A binder for this site on the KaiC-like domain-containing protein from Methanogenium faced a problem of mixed chemistry. The surface joined a helix, strands and loops, and placed nonpolar side chains beside acidic groups and exposed backbone. Covering nonpolar groups is generally favorable, but polar groups that lose their water need new partners.

Target sequence: MNRITADKLGEGDSFLVLSSASSLKENNIRLVKEIQRLGYQTIMITFNQPSPILKRTYIKNEIDLNTIIFIDAVSKYALGTLPEDIDRAVFISNPRNLTNLSVAISEMLKEFAGTDTCVILDSISTMLIYLSSEDISKFVHFMTSKLAILGMPVFFVAVENGLNPVLMSHLSTFTDEVIDFTSPATD

Starting binder, a helical minibinder of 68 residues: SGAEDRRIKALAEIMNRVFYALLETKNFEVARQTLNGGREKALKYGRDDFLELVAEWEEALDAAIAAQ

Computed backbone of the complex, before any changes:
Amino acid sequence: MNRITADKLGEGDSFLVLSSASSLKENNIRLVKEIQRLGYQTIMITFNQPSPILKRTYIKNEIDLNTIIFIDAVSKYALGTLPEDIDRAVFISNPRNLTNLSVAISEMLKEFAGTDTCVILDSISTMLIYLSSEDISKFVHFMTSKLAILGMPVFFVAVENGLNPVLMSHLSTFTDEVIDFTSPATD
Amino acid sequence: SGAEDRRIKALAEIMNRVFYALLETKNFEVARQTLNGGREKALKYGRDDFLELVAEWEEALDAAIAAQ
């Protein structure tokens, strides 16, 4: 398992995090736990699972929800209304609208400026359901640039298989480092 | 550190697979972008092994262009 140090988080580095489809959930939990262990708050941008479901999963895995704020791109879209559980979450009505997502992210980053906070985007692979590779590449470039200026680290989670080579070239070029959970771990 | 070494090696491995996939589909413009990005990463991390890999990419790209 790749270990992240507090120094790397403090530098505001961006990471591409690769998982197999079968290990994605477990690896995301491990990532959130490691961030909490290092004393960081987390902004969780989820296209993958509705935030109410993630909250239940995190409680079962002893993750402290008080350190996590969600930007939920899928619940309101799927339900046509807000879910019953709206705690610690901002909801985006249309996952295809990157402008609205970017505004929501920017407003949340302003609130957390000067704190030990990181961003997790879960996941590039599920964004492809709604968005083109070109739009995702532009969005990732925007996010890495903005967060680097703010000194805030970001983790872009992806499933290794199924991403086209142009998108992978952009992801690997725009991010600083890769955390590859698909390799047999000797850690 | 050993964790940093593994992350840099993972980056190089991913970019290597991507580069050759782009050559296979004759996407030479993006292959060159990948090559240039890899060179920047190798210089940033001071990794001679990564620079050698980029040199191999440059030879392969030149050969693929010449063969079209």
């Amino acid at each position: 398992m790749n270990r992240i140090t507090a120094d790397k988080l403090g530098e505001g580095d961006s990471f591409l995090v690769l998982s197999s489809a079968s290990s994605l959930k477990e690896n995301n939990i491990r990532l959130v736990k490691e961030i909490q262990r290092l004393g960081y708050q987390t902004i969780m941008i989820t296209f993958n699972q509705p935030s109410p479901i993630l909250k239940r999963t995190y409680i079962k895995n002893e993750i402290d929800l008080n350190t996590i704020i969600f930007i939920d791109a899928v619940s309101k879209y799927a339900l046509g209304t807000l879910p019953e559980d709206i705690d610690r979450a901002v909801f985006i009505s249309n996952p295809r609208n990157l402008t609205n997502l970017s505004v929501a992210i920017s407003e949340m980053l302003k609130e957390f400026a000067g704190t030990d906070t990181c961003v997790i985007l879960d996941s590039i692979s599920t964004m492809l359901i709604y968005l083109s590779s070109e739009d995702i590449s532009k969005f990732v470039h925007f996010m890495t640039s903005k967060l680097a200026i703010l000194g805030m680290p970001v983790f872009f989670v992806a499933v290794e298989n199924g991403l086209n080579p142009v998108l992978m070239s952009h992801l690997s070029t725009f991010t600083d480092e890769v955390i590859d959970f698909t390799s047999p771990a000797t850690d | 550190s050993g964790a940093e070494d593994r992350r840099i090696k993972a980056l190089a491995e991913i970019m290597n697979r991507v580069f050759y996939a782009l050559l296979e589909t004759k996407n030479f413009e993006v292959a060159r972008q990948t090559l240039n990005g890899g060179r920047e990463k190798a210089l940033k991390y001071g990794r001679d092994d990564f620079l050698e890999l980029v040199a191999e990419w440059e030879e392969a790209l030149d050969a693929a262009i010449a063969a079209q």

All structures and outcomes described here came from computation, and none was measured. Each candidate was made from the running best, initially the starting binder, and compared with it.

## Candidate 1: Lys41 to Leu

The Lys41 to Leu variant was predicted to be a far worse binder than the running best. In the binder's second helix, Lys41 had rested against target Thr173 and hydrogen-bonded to the backbone of Thr173 and Thr175. The variant could not be placed reliably on the target, plausibly because a leucine side chain cannot donate those bonds.

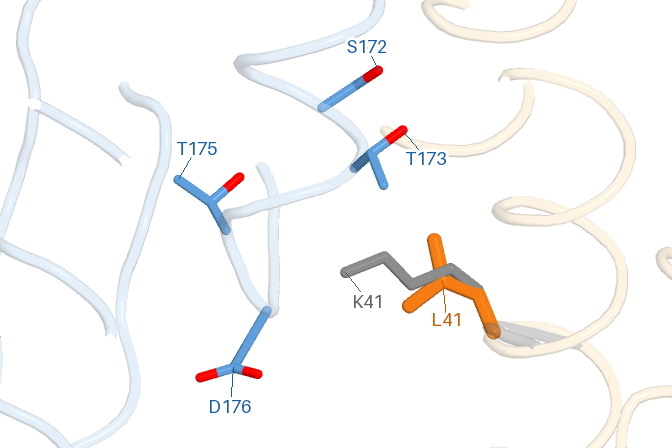
Lys41 to Leu, laid onto the earlier design's pose, with the old side chain gray, the new one orange, and target Ser172, Thr173, Thr175 and Asp176 blue. Only one of the repeated predictions is pictured each time, with dashes for its possible hydrogen bonds; the text follows the consensus of the predictions, so the two can differ.

## Candidate 2: Arg6 to Lys

The Arg6 to Lys substitution sharply reduced predicted affinity. Arg6, in the binder's first helix, had lain against target Asp187 and formed a salt bridge with it. Lysine preserved the charge, yet no dependable binding mode emerged, so a positive charge here was evidently not sufficient.

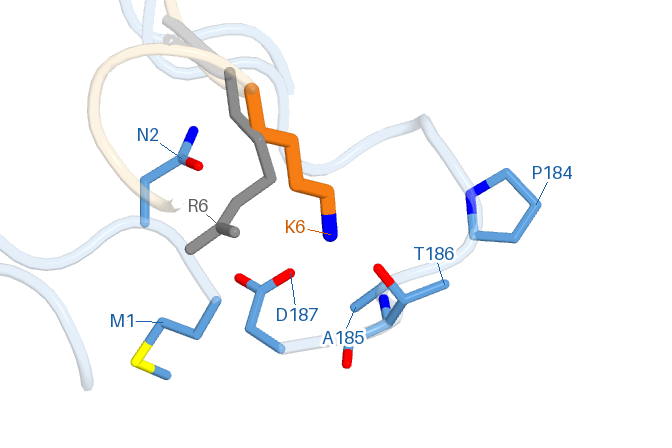
Arg6 to Lys, laid onto the earlier design's pose, near target Thr186 and Asp187.

## Candidate 3: Arg7 to Leu

For Arg7 to Leu, the predicted outcome was a large loss of affinity. From the first helix, binder Arg7 had formed a salt bridge with target Glu177, contacted Val178 and hydrogen-bonded to the backbone of target Arg3. Leucine removed a positive charge near target Lys8, but the loss of the polar bonds probably outweighed any relief, and the variant's placement was uncertain.

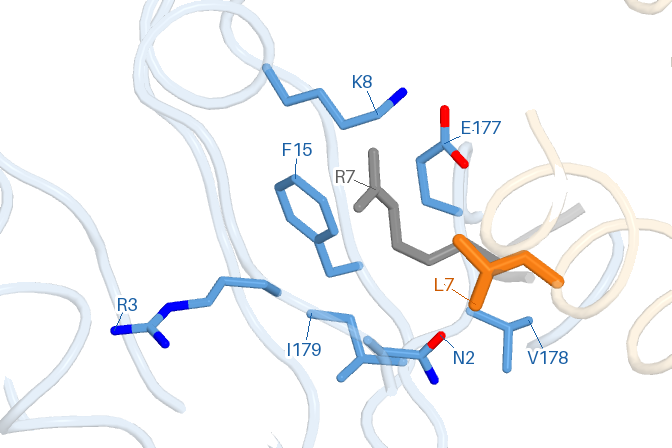
Arg7 to Leu, with target Arg3, Lys8, Glu177 and Val178.

## Candidate 4: Thr25 to Gln

The Thr25 to Gln variant was modelled as a far better binder and became the running best. Thr25, late in the binder's first helix, had made no stable contact with the target, whereas glutamine just reached target Pro165. The longer side chain may have extended the edge of the interface, although so light a contact did not explain the size of the gain.

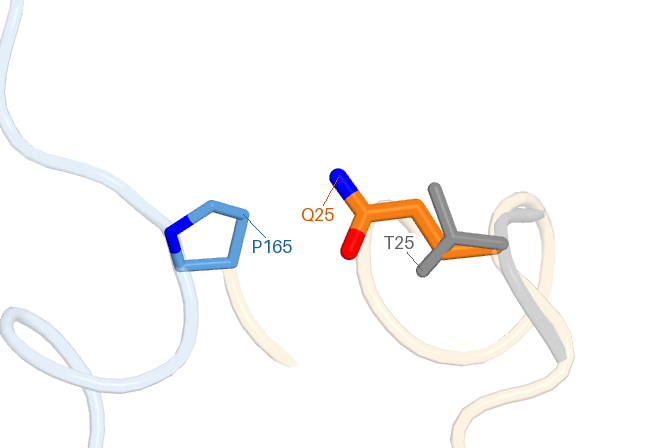
Thr25 to Gln, with target Pro165.

## Candidate 5: Ile14 to Val

The Ile14 to Val substitution greatly enhanced predicted affinity and was carried forward alongside Gln25. In the middle of the binder's first helix, isoleucine had contacted target Leu18, while valine sat against target Val178. Shedding one carbon while staying nonpolar may have let the helix settle more closely. Consistent with this, binder Arg6 now also reached target Thr186, and binder Arg7 reached target Phe15 and Ile179.

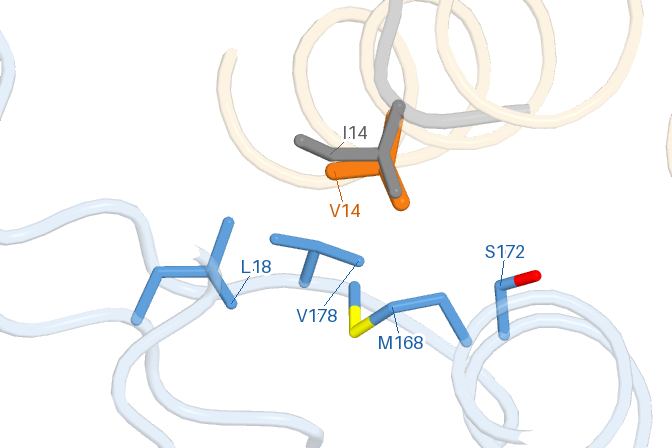
Ile14 to Val, with target Leu18, Met168, Ser172 and Val178.

## Candidate 6: Arg7 to Tyr

For Arg7 to Tyr, the prediction was a large loss of affinity. In the running best, Arg7 lay across target Phe15, Glu177, Val178 and Ile179, paired with the charge of Glu177 and hydrogen-bonded to the backbone of target Ile4. The variant had no well-defined position on the target. A rigid, neutral ring presumably could not replace a flexible chain with a charged tip.

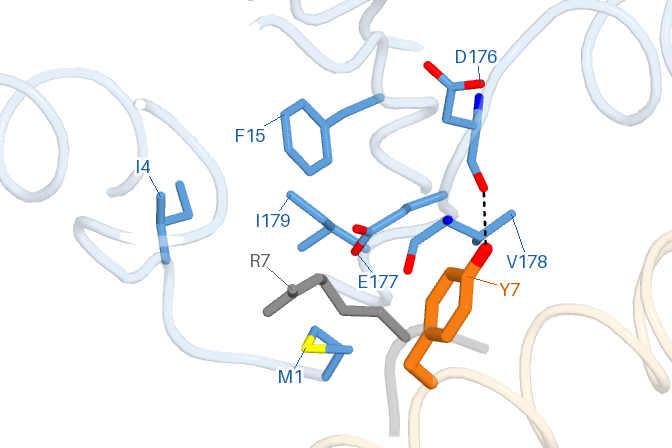
Arg7 to Tyr, with target Ile4, Phe15, Glu177, Val178 and Ile179.

## Candidate 7: Glu52 to Ala

The Glu52 to Ala variant was predicted to bind about as well as the running best and was not retained. Neither residue at this position in the binder's third helix made a lasting target contact, which probably explained the tolerance. Elsewhere, binder Arg6 lost its packing against target Asp187 at no evident cost.

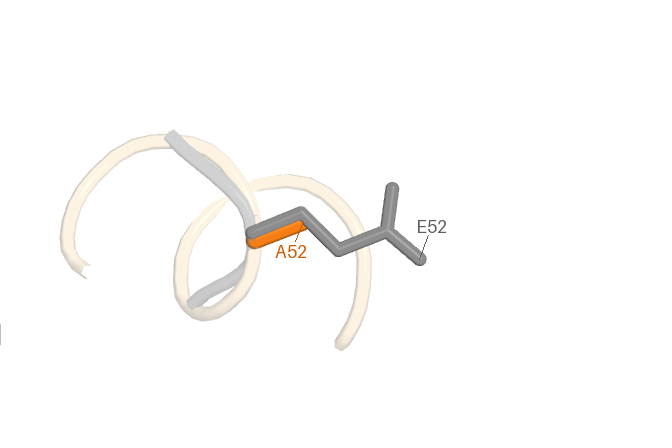
Glu52 to Ala, with no target residue close enough to be drawn.

## Candidate 8: Arg6 to His

The Arg6 to His substitution was roughly neutral for predicted affinity, and arginine stayed. Binder Arg6 had packed against target Thr186 and Asp187, with a hydrogen bond to the former and a salt bridge to the latter. Histidine only grazed Thr186, so those bonds appeared dispensable here. The contacts did not explain why lysine had fared so differently, though it was tested in the starting binder.

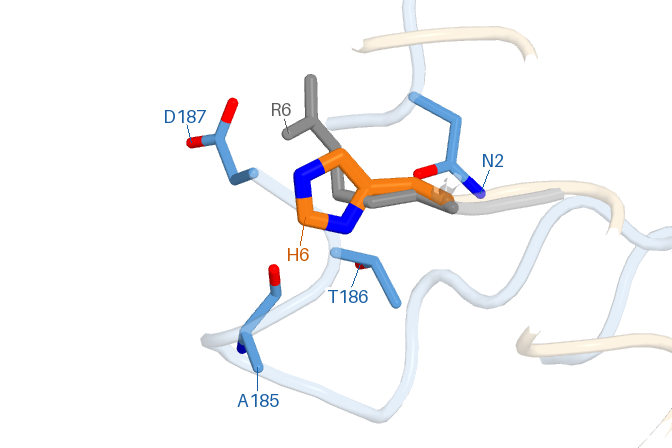
Arg6 to His, with target Asn2, Ala185, Thr186 and Asp187.

## Candidate 9: Tyr45 to Phe

For Tyr45 to Phe, the computed outcome was a loss of affinity. Tyr45, in the binder's second helix, had hydrogen-bonded to the backbone of target Asp176. Phenylalanine, lacking the hydroxyl, merely brushed target Asp176 and Glu177. The missing donor was the likely cause, although other contacts also shifted, with binder Arg6 and Arg7 losing hydrogen bonds.

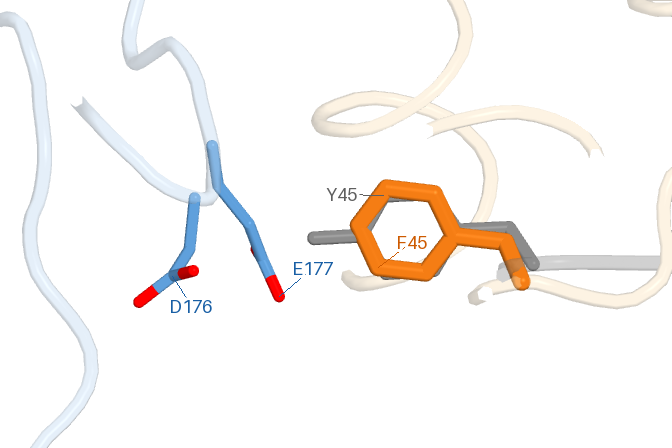
Tyr45 to Phe, with target Asp176 and Glu177.

## Candidate 10: Leu22 to Phe

The Leu22 to Phe variant was predicted to bind far more weakly than the running best. Leu22, in the binder's first helix, had rested on Pro165 in the target's helix. With phenylalanine, the complex could not be modelled with confidence. Both side chains are nonpolar, so the bulk or flat shape of the ring was the probable obstacle.

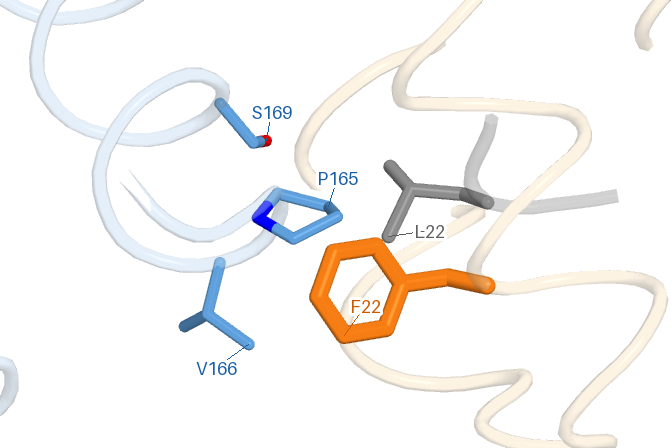
Leu22 to Phe, with target Pro165, Val166 and Ser169.

## Candidate 11: Ala3 to Asp

The Ala3 to Asp mutation left predicted affinity about the same and was not carried forward. Near the start of the binder's first helix, alanine had lightly touched target Arg3 and Ile4. Aspartate packed against that arginine without forming a salt bridge. Binder Arg6 and Arg7 lost hydrogen bonds, which may have offset any benefit.

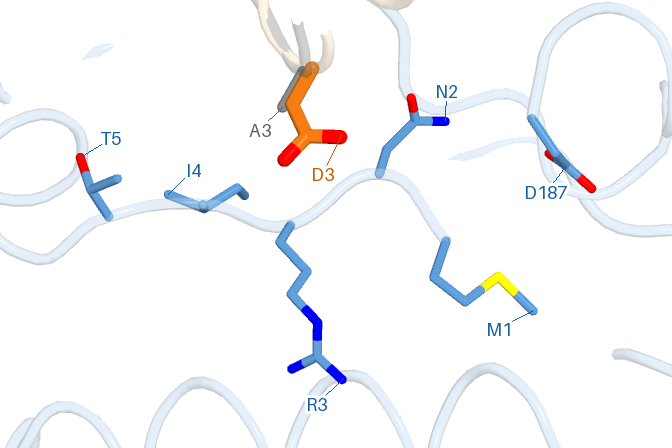
Binder Ala3 to Asp, with target Asn2, Arg3 and Ile4.

## Candidate 12: Ala10 to Lys

For Ala10 to Lys, a loss of affinity was predicted. Ala10, in the binder's first helix, had sat against target Val178. Lysine kept that contact and added salt bridges to target Glu160 and Asp180, but binder Arg6 lost contacts with target Thr186 and Asp187, and binder Gln25 no longer packed against target Pro165. Accommodating the long side chain may have cost more than the new charge pairs returned.

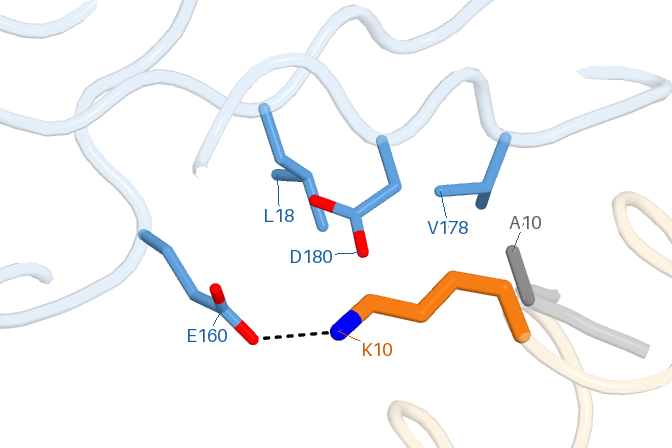
Ala10 to Lys, with target Leu18, Glu160, Val178 and Asp180.

## Candidate 13: Gly37 to Thr

The Gly37 to Thr variant was modelled as a far worse binder than the running best. Gly37, in the binder's second helix, had made only glancing contact with target Thr173, whereas threonine pressed against it. Binder Lys41 gained a backbone hydrogen bond to target Ser172, while binder Arg6 and Arg7 lost hydrogen bonds. Glycine may have left the room needed for a close approach.

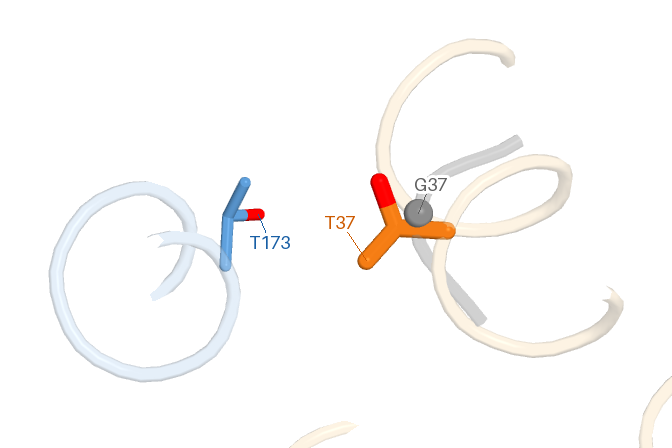
Gly37 to Thr, with target Thr173.

## Candidate 14: Val14 to Asn

The Val14 to Asn substitution reduced predicted affinity. In place of valine's contact with target Val178, asparagine touched target Leu18 and hydrogen-bonded to target Ser172. Binder Met15 also replaced binder Leu11 against that serine. The new bond probably did not repay the burial of an amide. Together with the isoleucine result, this suggested a preference for a side chain both small and nonpolar.

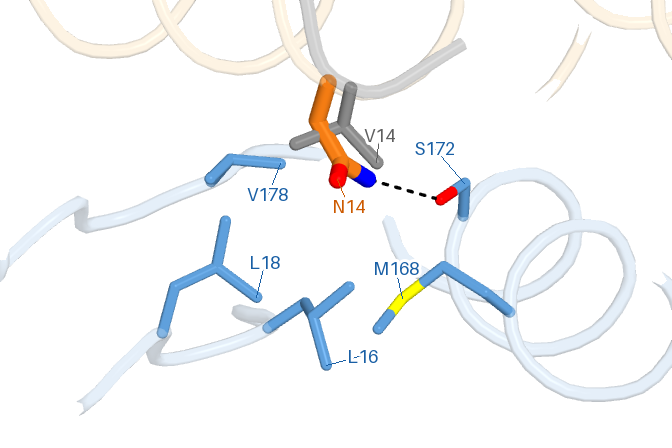
Val14 to Asn, with target Leu18, Ser172 and Val178.

## Candidate 15: Leu11 to Glu

For Leu11 to Glu, the predicted outcome was weaker binding. Leu11, in the binder's first helix, had covered target Ser172 and Val178. Glutamate instead lay against target Glu177 and Val178 and hydrogen-bonded to the Val178 backbone. Partly burying a carboxylate beside an acidic residue probably cost more than this bond supplied.

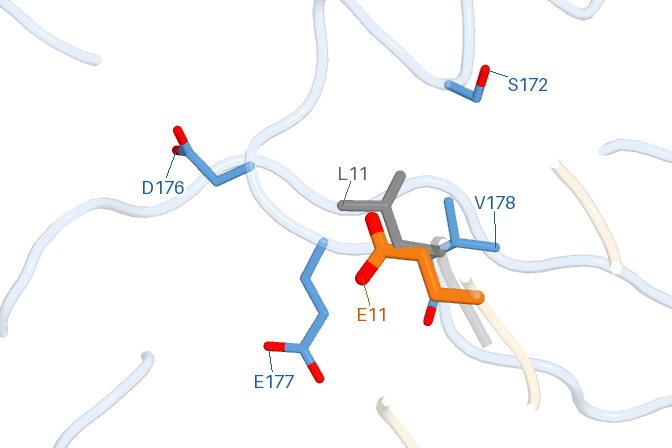
Leu11 to Glu, with target Ser172, Asp176, Glu177 and Val178.

## Candidate 16: Arg17 to Asp

The Arg17 to Asp variant was computed to be a much poorer binder than the running best. Arg17, in the binder's first helix, had formed a salt bridge with target Glu160. The short, negative aspartate found no consistent partner, and binder Arg6 and Arg7 also lost contacts. Losing the bridge, perhaps with added repulsion from Glu160, was the likely explanation.

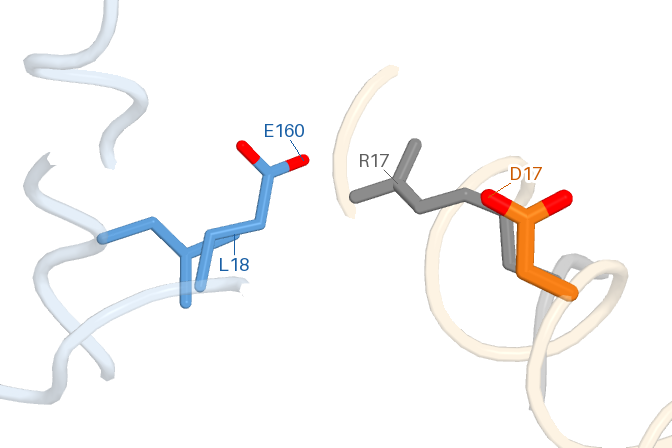
Arg17 to Asp, with target Leu18 and Glu160.

## Candidate 17: Arg7 to Met

The Arg7 to Met mutation greatly reduced predicted affinity. Methionine offered a long, flexible chain, but could reproduce neither the salt bridge to target Glu177 nor the hydrogen bond to target Ile4. As with leucine and tyrosine, no reliable complex emerged, suggesting that nonpolar contact could not stand in for arginine's charged end.

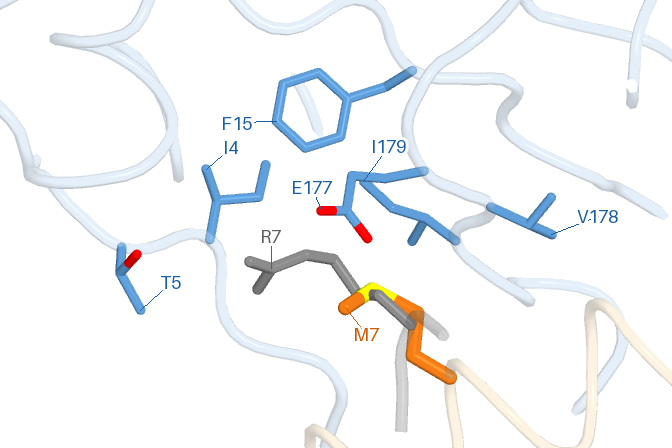
Arg7 to Met, with target Ile4, Phe15, Glu177, Val178 and Ile179.

## Candidate 18: Tyr45 to Arg

For Tyr45 to Arg, essentially no change in affinity was predicted, and tyrosine stayed. Arginine preserved the hydrogen bond to the backbone of target Asp176, while binder Lys41 gained a backbone bond and binder Arg6 lost contacts. Given the loss with phenylalanine, a hydrogen-bond donor appeared to matter more here than an aromatic ring.

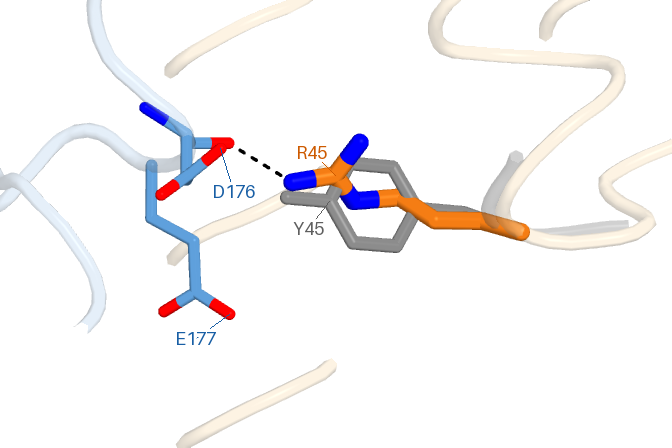
Tyr45 to Arg, with target Asp176 and Glu177.

## Final design and site preferences

The best design overall was candidate 5, which carried Thr25 to Gln and Ile14 to Val. It was predicted to bind far better than the starting binder, and its interface was modelled with confidence.

Final sequence: SGAEDRRIKALAEVMNRVFYALLEQKNFEVARQTLNGGREKALKYGRDDFLELVAEWEEALDAAIAAQ

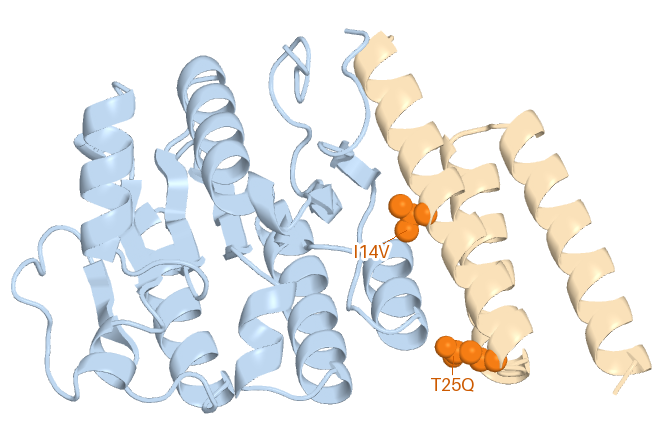
The final complex, with the target pale blue, the binder pale orange, and the changed binder side chains, Val14 and Gln25, as orange spheres.

The predictions favored a compact nonpolar face on the binder's first helix, with Ala10, Leu11 and Val14 over target Val178, and Leu22 on target Pro165, flanked by binder Gln25. Binder Val18, Ala21 and Val30 also covered the target's helix but were never varied. Around this face, the favored side chains were long and polar: binder Arg7 and Arg17 paired with target Glu177 and Glu160, while binder Lys41 and a donor at position 45, tyrosine or arginine, bonded to the target's backbone. Binder positions 3 and 52 tolerated the mutations tried, and position 6 tolerated histidine, though not lysine in the starting binder.

The predictions disfavored added bulk at binder positions 10, 14, 22 and 37, polar replacements at 11 and 14, and removal of the positive charge or donor at 7, 17, 41 and 45. A new salt bridge or hydrogen bond was not enough to raise predicted affinity where it disturbed the surrounding fit.